Designing a minibinder against NudI

The target is the nucleoside triphosphatase NudI from Micrococcales, and the sequence used may be one domain of the protein. The binding site lies across strands of the target, bordered by loops and a helix.

Target sequence: MPASDYIKGLRSHIGTEFLLLPGVTAVIADADRFLLARQRDSRRWSLIGGGIEPGEQPETAVRREVREELGVEAITHGIVGVYGGAALETVYPNGDRVGYVTVAYRCSLFAADLTLDSSELLEVRWVTTNEIRTMDRHGWIDEVIADATR

Starting minibinder, 92 residues: RRLNALGLTPAEQAHTEESGAIFQAVMRKLGTEAEAERFVRVLRIHLRSMRRAAQRRYFLARVEAALPESLEPAVYAILARFFEEYGGELEQ

Co-folded model of the target and the binder:
């Protein structure tokens, strides 16, 4: 997912200084499995998600991110939780510092044939919570997935 | 909150009507038992996200209206079983 014109504009004024951004996360489930994606930049497993754009409702943003990254439509089933703090802060390879407050949505997909955005994702995998424990993953997703299982 | 004639807020009605274009016009008319089983799994999850019985009843009516005129008997049985079972849950 390329950076939005909004973010690019901010960066033109502040450079790599810390930005706190609103985001969404898709907790995509089918039965006892969750869909994780291996991110190109970090090469670590995470949940589908991204930034909310100006004027955009969070639920619309999460459906847009699923469409953009997986090439399919999502059904949203409500909010799992809201997450943030140090665990959702990072420094990108170009030096940009960012933190997220993310609204996580419970989601389902109706199409089985995915078209991955290869500029952002290496691969996807349907996994059980037991399998997640052994994956090289971003740690913040553990709480999200635990909340979604309840 | 202001309720319309269906007993729904505007936000509730909009969410219900948007729900994946009524689950992509009922999963493109349910060709297999596996598709029907997945449909009812997702439908149950979605209905549980709806806080009020009026909202759930409205969505089920939209699903029912989108069903094809004919279905393979085994597919129909899966849907029929769901509606019988879920009807009990709605009343609770």
């Amino acid at each position: 997912m390329p950076a939005s014109d909004y973010i690019k504009g901010l960066r033109s004024h502040i450079g790599t200084e810390f930005l706190l951004l609103p985001g969404v996360t898709a907790v995509i489930a089918d039965a006892d499995r969750f869909l994780l994606a291996r991110q190109r930049d970090s090469r670590r497993w995470s949940l589908i998600g991204g930034g909310i754009e100006p004027g955009e409702q969070p639920e619309t943003a999460v459906r847009r991110e699923v469409r953009e990254e997986l090439g399919v439509e999502a059904i949203t089933h409500g909010i799992v939780g809201v997450y943030g703090g140090a665990a959702l802060e990072t420094v990108y390879p170009n030096g940009d510092r960012v933190g997220y407050v993310t609204v996580a949505y419970r989601c389902s997909l109706f199409a089985a044939d995915l078209t991955l955005d290869s500029s952002e994702l290496l691969e996807v995998r349907w996994v059980t919570t037991n399998e997640i424990r052994t994956m090289d993953r971003h740690g913040w997703i553990d709480e999200v997935i635990a909340d979604a299982t309840r | 909150r202001r309720l319309n004639a269906l007993g729904l807020t505007p936000a509730e009605q909009a969410h219900t009507e948007e729900s994946g274009a009524i689950f992509q016009a009922v999963m493109r008319k349910l060709g297999t038992e596996a598709e029907a089983e997945r449909f009812v799994r997702v439908l149950r999850i979605h209905l549980r996200s709806m806080r009020r019985a009026a909202q759930r009843r409205y969505f089920l009516a939209r699903v029912e209206a989108a069903l094809p005129e004919s279905l393979e008997p085994a597919v129909y049985a899966i849907l029929a079983r769901f509606f019988e079972e879920y009807g009990g849950e709605l009343e609770q």

Every structure and outcome here is a computed prediction, with no experimental confirmation.

Two binder helices meet the target at the start. On helix 1, E18 forms a salt bridge with target R63, F23 rests against target I75 and F110, and M27 also touches F110. On helix 2, R38 hydrogen-bonds to the target backbone at L109 and F110, R41 pairs with target D30, and V42 lies against target S108 and F110. Binder I45, H46 and S49 gather around target H77. H46 also touches target I75 and hydrogen-bonds to H77 and the backbone of target T76.

Each mutant carries one replacement in the binder and is compared with the incumbent, the best design so far.

1. R51P against the target: a large predicted improvement. This loop position has no stable contact with the target as either arginine or proline. Elsewhere, binder I22 settles against target R63, I75 and F110, while binder H46 loses touch with I75. Proline restricts the backbone and may steady the loop in a way that seats the helices better, though that is an inference. This mutant becomes the incumbent.

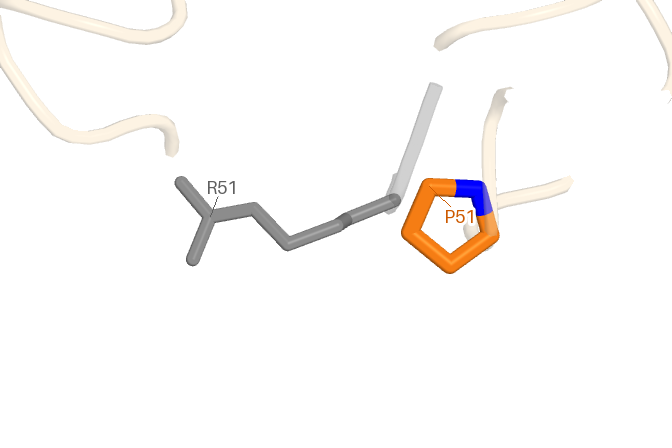
R51P with no target residue near enough to draw; close-ups show the old side chain in gray, the new one in orange and target residues in blue. Dashes in these pictures mark polar contacts in a single prediction; the description keeps to bonds found in a majority of the models.

2. In the computational screen, V26Q is predicted to weaken binding greatly. The helix 1 valine sits against target F110, whereas the glutamine mutant cannot be placed reliably on the target. A polar amide probably makes a poor substitute for a compact hydrocarbon beside an aromatic ring. The incumbent stays.

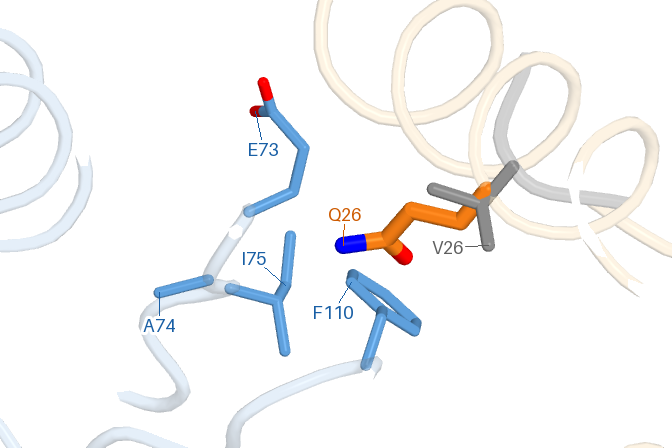
V26Q laid onto the incumbent's pose, with target E73, A74, I75 and F110.

3. Predicted binding after F39I: reduced. Both side chains reach target F110 from helix 2, but isoleucine may fit that ring less well than another aromatic ring does. Binder E18 also stops packing against target R63, and binder R38 loses a salt bridge that it makes with target D30 in the incumbent. F39 is kept.

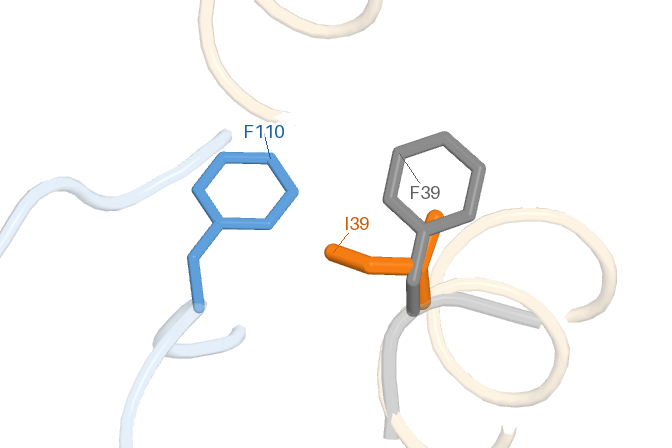
F39I beside target F110.

4. F23Y against the target: a large predicted impairment. Tyrosine keeps this helix 1 position in contact with target I75 and F110, but binder I22 parts from F110 and binder E18 no longer nestles against target R63. The only chemical addition is a hydroxyl, which may be hard to accommodate in a tight nonpolar cluster. The replacement is dropped.

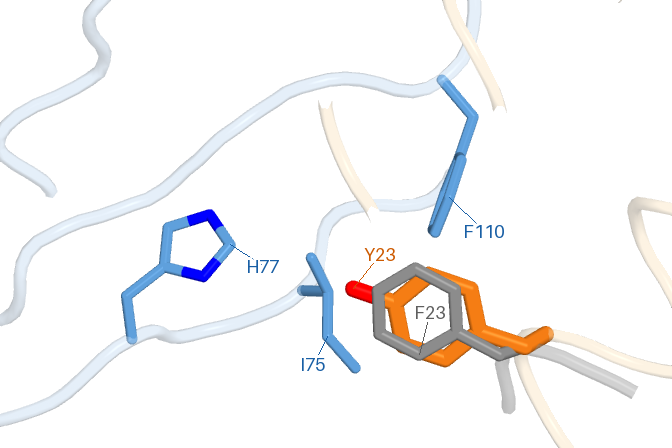
F23Y with target I75, H77 and F110.

5. The screen predicts that F39K weakens binding severely. The phenylalanine leans on target F110, and with lysine no dependable bound arrangement emerges. The likely cost is twofold, since an aromatic surface disappears and a charge enters a nonpolar contact. The incumbent holds.

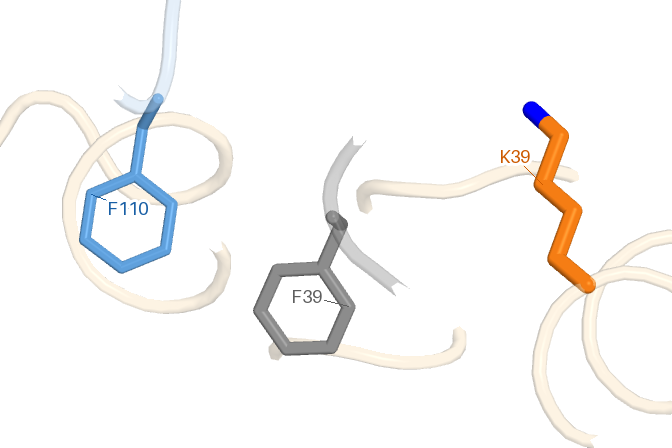
F39K superimposed on the incumbent's pose, next to target F110.

6. Modelled binding after F39H: sharply reduced. Histidine offers a flat ring in place of the one touching target F110, yet the binder's placement becomes uncertain. Together with the isoleucine and lysine results, this suggests that nonpolar character matters most here, with phenylalanine's size or shape adding to it. F39 stays again.

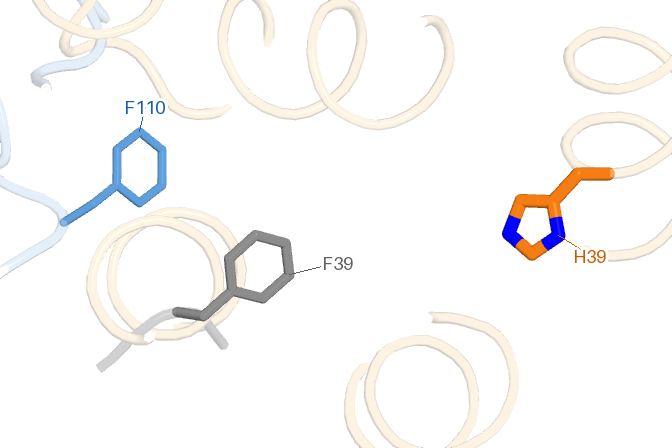
F39H laid onto the incumbent's pose, with target F110.

7. V26M against the target: a wash, by prediction. Methionine preserves the contact with target F110 and extends to target E73, so a longer nonpolar chain seems acceptable. Binder E18 loses its packing against target R63, and binder R38 its salt bridge to target D30. The same losses accompany F39I, so they are unlikely to explain that mutant's decline by themselves. The incumbent keeps valine.

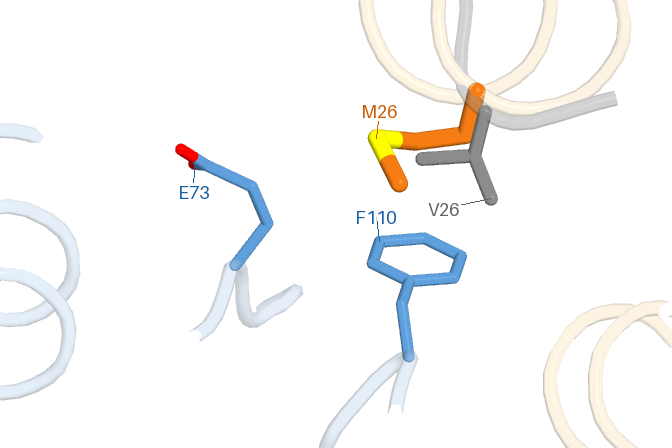
V26M with target E73 and F110.

8. In the screen, T9S is predicted to leave binding about the same. Neither residue makes a lasting contact with the target from this loop. Removing a methyl group while keeping the hydroxyl is a mild change, and it is not carried forward.

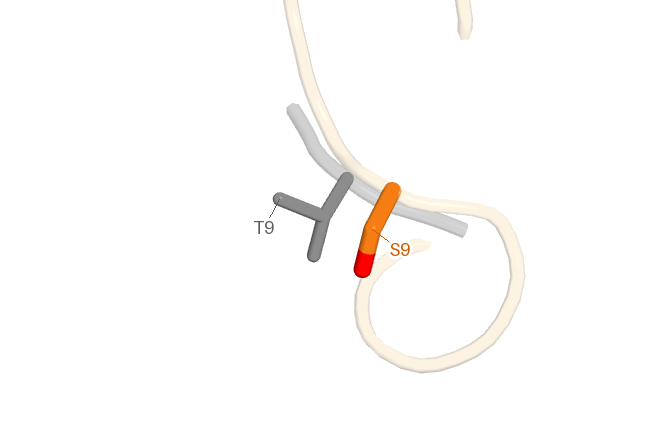
T9S, with no target residue close enough to show.

9. Expected binding after H46P: greatly reduced. In the incumbent, this helix 2 histidine lies against target H77 and hydrogen-bonds both to it and to the backbone of target T76. The proline mutant yields no trustworthy pose. Its side chain cannot form those bonds, and with no backbone amide hydrogen it may also disrupt the helix. H46 is retained.

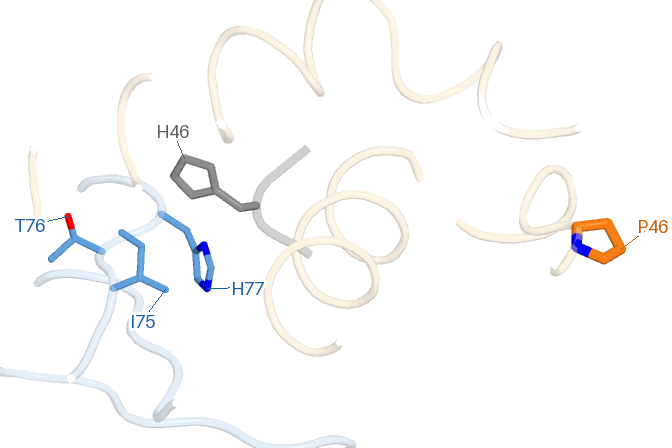
H46P overlaid on the incumbent's pose, with target I75, T76 and H77.

10. H46N against the target: a large computed impairment. The histidine's contacts with target T76 and H77 again give way to an uncertain placement. Asparagine can form hydrogen bonds, but it is shorter and has no ring, so polarity alone appears insufficient. Like proline, though much less severely, it is also unfavorable in helices. The incumbent is unchanged.

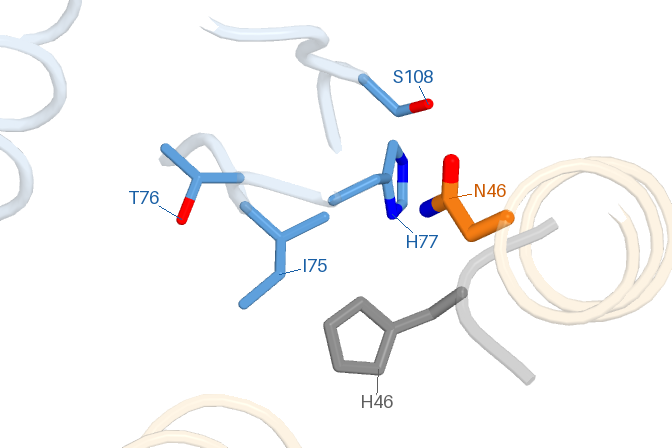
H46N laid onto the incumbent's pose, with target I75, T76, H77 and S108.

11. The screen predicts much weaker binding for V26R. Valine's contact with target F110 is exchanged for a complex that cannot be modelled with confidence. Because the longer methionine is tolerated and glutamine is not, arginine's charged, polar end is a likelier cause than length alone. V26 stays.

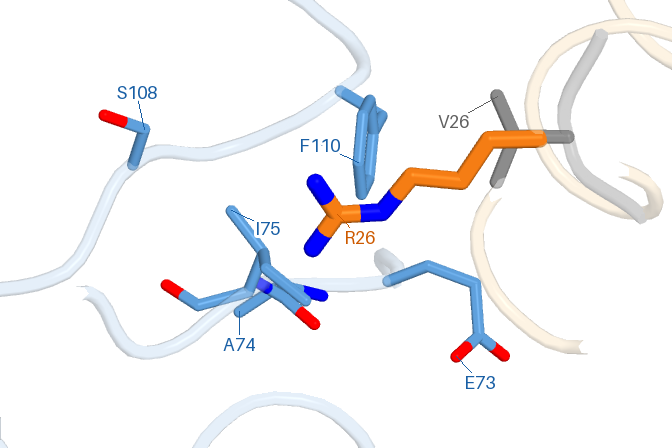
V26R superimposed on the incumbent's pose, with target E73, A74, I75, S108 and F110.

12. Predicted binding after I22N: far weaker. From helix 1, isoleucine spans target R63, I75 and F110, the contacts that arrive with R51P. With asparagine the binder finds no reliable position, plausibly because a small amide cannot replace that nonpolar surface. The mutant is set aside.

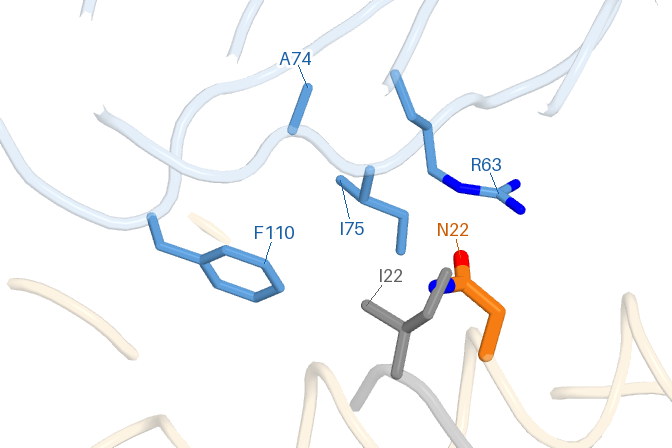
I22N with target R63, A74, I75 and F110.

13. A14R against the target: a predicted improvement. Alanine at this helix 1 position has no persistent target contact, and arginine only grazes target Q57. Binder E18 loses its packing against target R63, and binder H46 its hydrogen bond to the backbone of target T76. These contacts do not explain the gain, although a positive charge might ease the repulsion between binder E18 and target E59. This mutant, carrying R51P and A14R, becomes the incumbent.

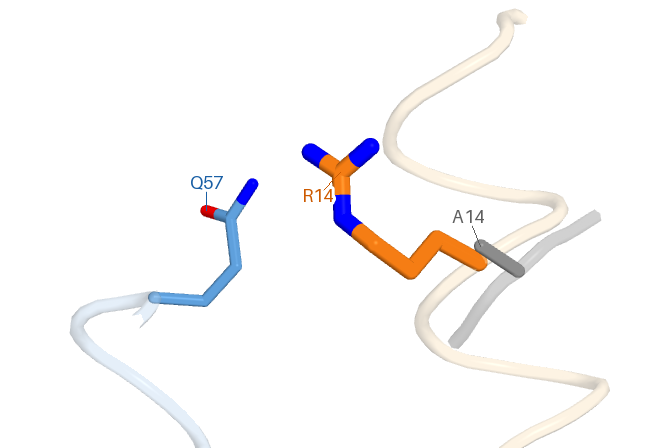
A14R beside target Q57.

14. In the screen, I22W is predicted to weaken binding greatly. Tryptophan still meets target R63 and I75, but it trades F110 for target E73. Binder H46 regains its contact with I75 and its bond to the backbone of target T76, without rescuing the design. The bulky ring probably fits poorly where isoleucine sits, so shape seems to matter as well as nonpolar character. I22 is kept.

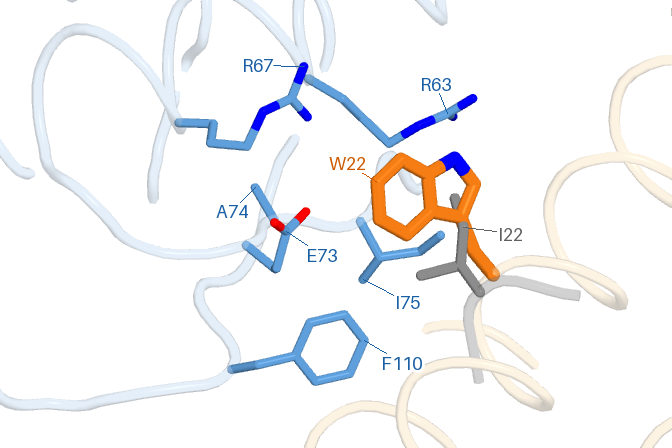
I22W with target R63, R67, E73, A74, I75 and F110.

15. Computed binding after R38D: reduced. In the incumbent, this helix 2 arginine stretches along target F110, A111 and A112, whereas aspartate only brushes F110. Lost reach is a plausible cause, though the reversal of charge cannot be separated from it. The incumbent stands.

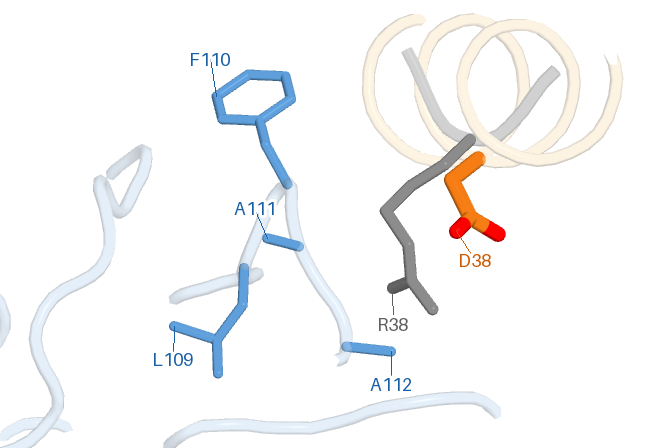
R38D with target L109, F110, A111 and A112.

16. V26Q, now made in the incumbent that carries A14R: a large predicted impairment. This time glutamine touches target F110 as valine does, but the binder shifts on the target and its R41 loses the salt bridge to target D30. A steep decline in both backgrounds strengthens the inference that this position needs a nonpolar side chain. Valine remains.

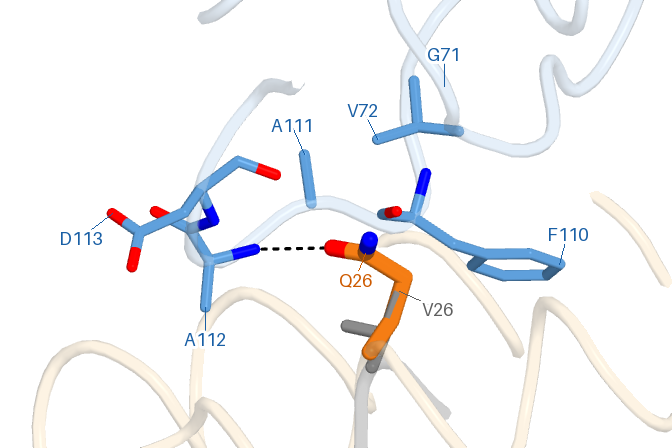
V26Q with the incumbent laid onto the mutant's pose, showing target G71, V72, F110, A111, A112 and D113.

17. The screen predicts essentially unchanged binding for T16V. This helix 1 position holds no regular contact with the target before or after. Swapping a hydroxyl for a methyl keeps nearly the same shape, which may be why it matters so little. The replacement is not adopted.

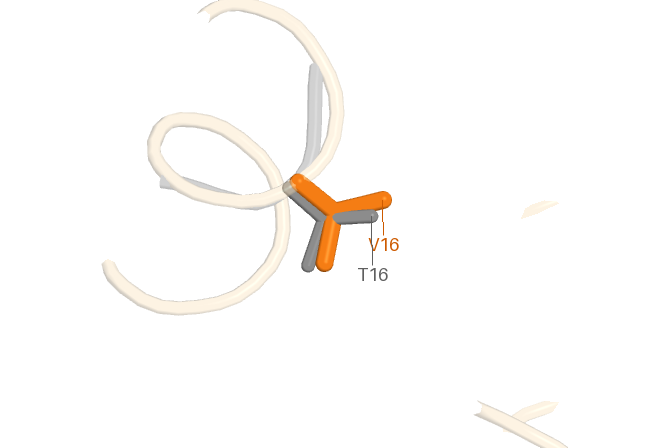
T16V, with no target residue near enough to draw.

The best design overall is mutant 13, which combines R51P and A14R. It is predicted to bind far better than the starting design, and its interface is modelled with confidence.

Final sequence: RRLNALGLTPAEQRHTEESGAIFQAVMRKLGTEAEAERFVRVLRIHLRSMPRAAQRRYFLARVEAALPESLEPAVYAILARFFEEYGGELEQ

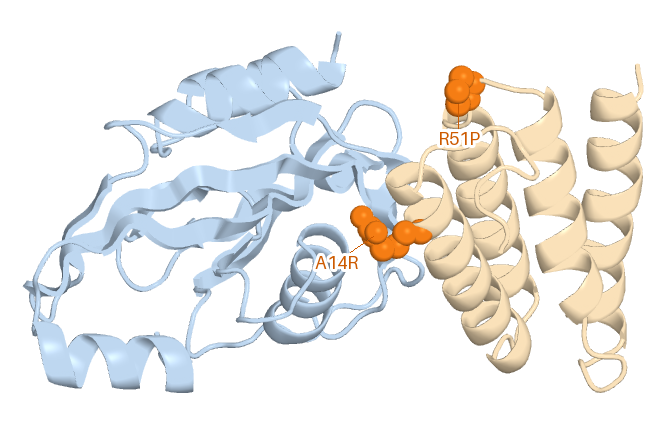
The whole final complex, with the target in pale blue, the binder in pale orange and the side chains changed by R51P and A14R as orange spheres.

Above all, the predictions favor a well-fitted nonpolar cluster around target F110 and I75, supplied by binder I22, F23, V26, F39 and V42. Among the residues tried, they prefer isoleucine at 22, phenylalanine at 23 and 39, and valine or methionine at 26. Beside this cluster they favor histidine at 46 against target H77 and a long arginine at 38 along the target loop from F110 to A112. Proline at 51 and arginine at 14 help despite little or no direct contact.

The final model also has salt bridges from binder E18 and R41 to target R63 and D30, respectively. Binder H15 hydrogen-bonds to target E59, and binder H15, I45 and S49 contact target H77. These binder positions, like V42, are never varied, so their preferences remain open.

The predictions argue against polar or charged groups in the nonpolar cluster, even a single hydroxyl at binder position 23. They also disfavor tryptophan's bulk at 22, isoleucine in place of the ring at 39, a short acidic residue at 38, and proline or asparagine at 46.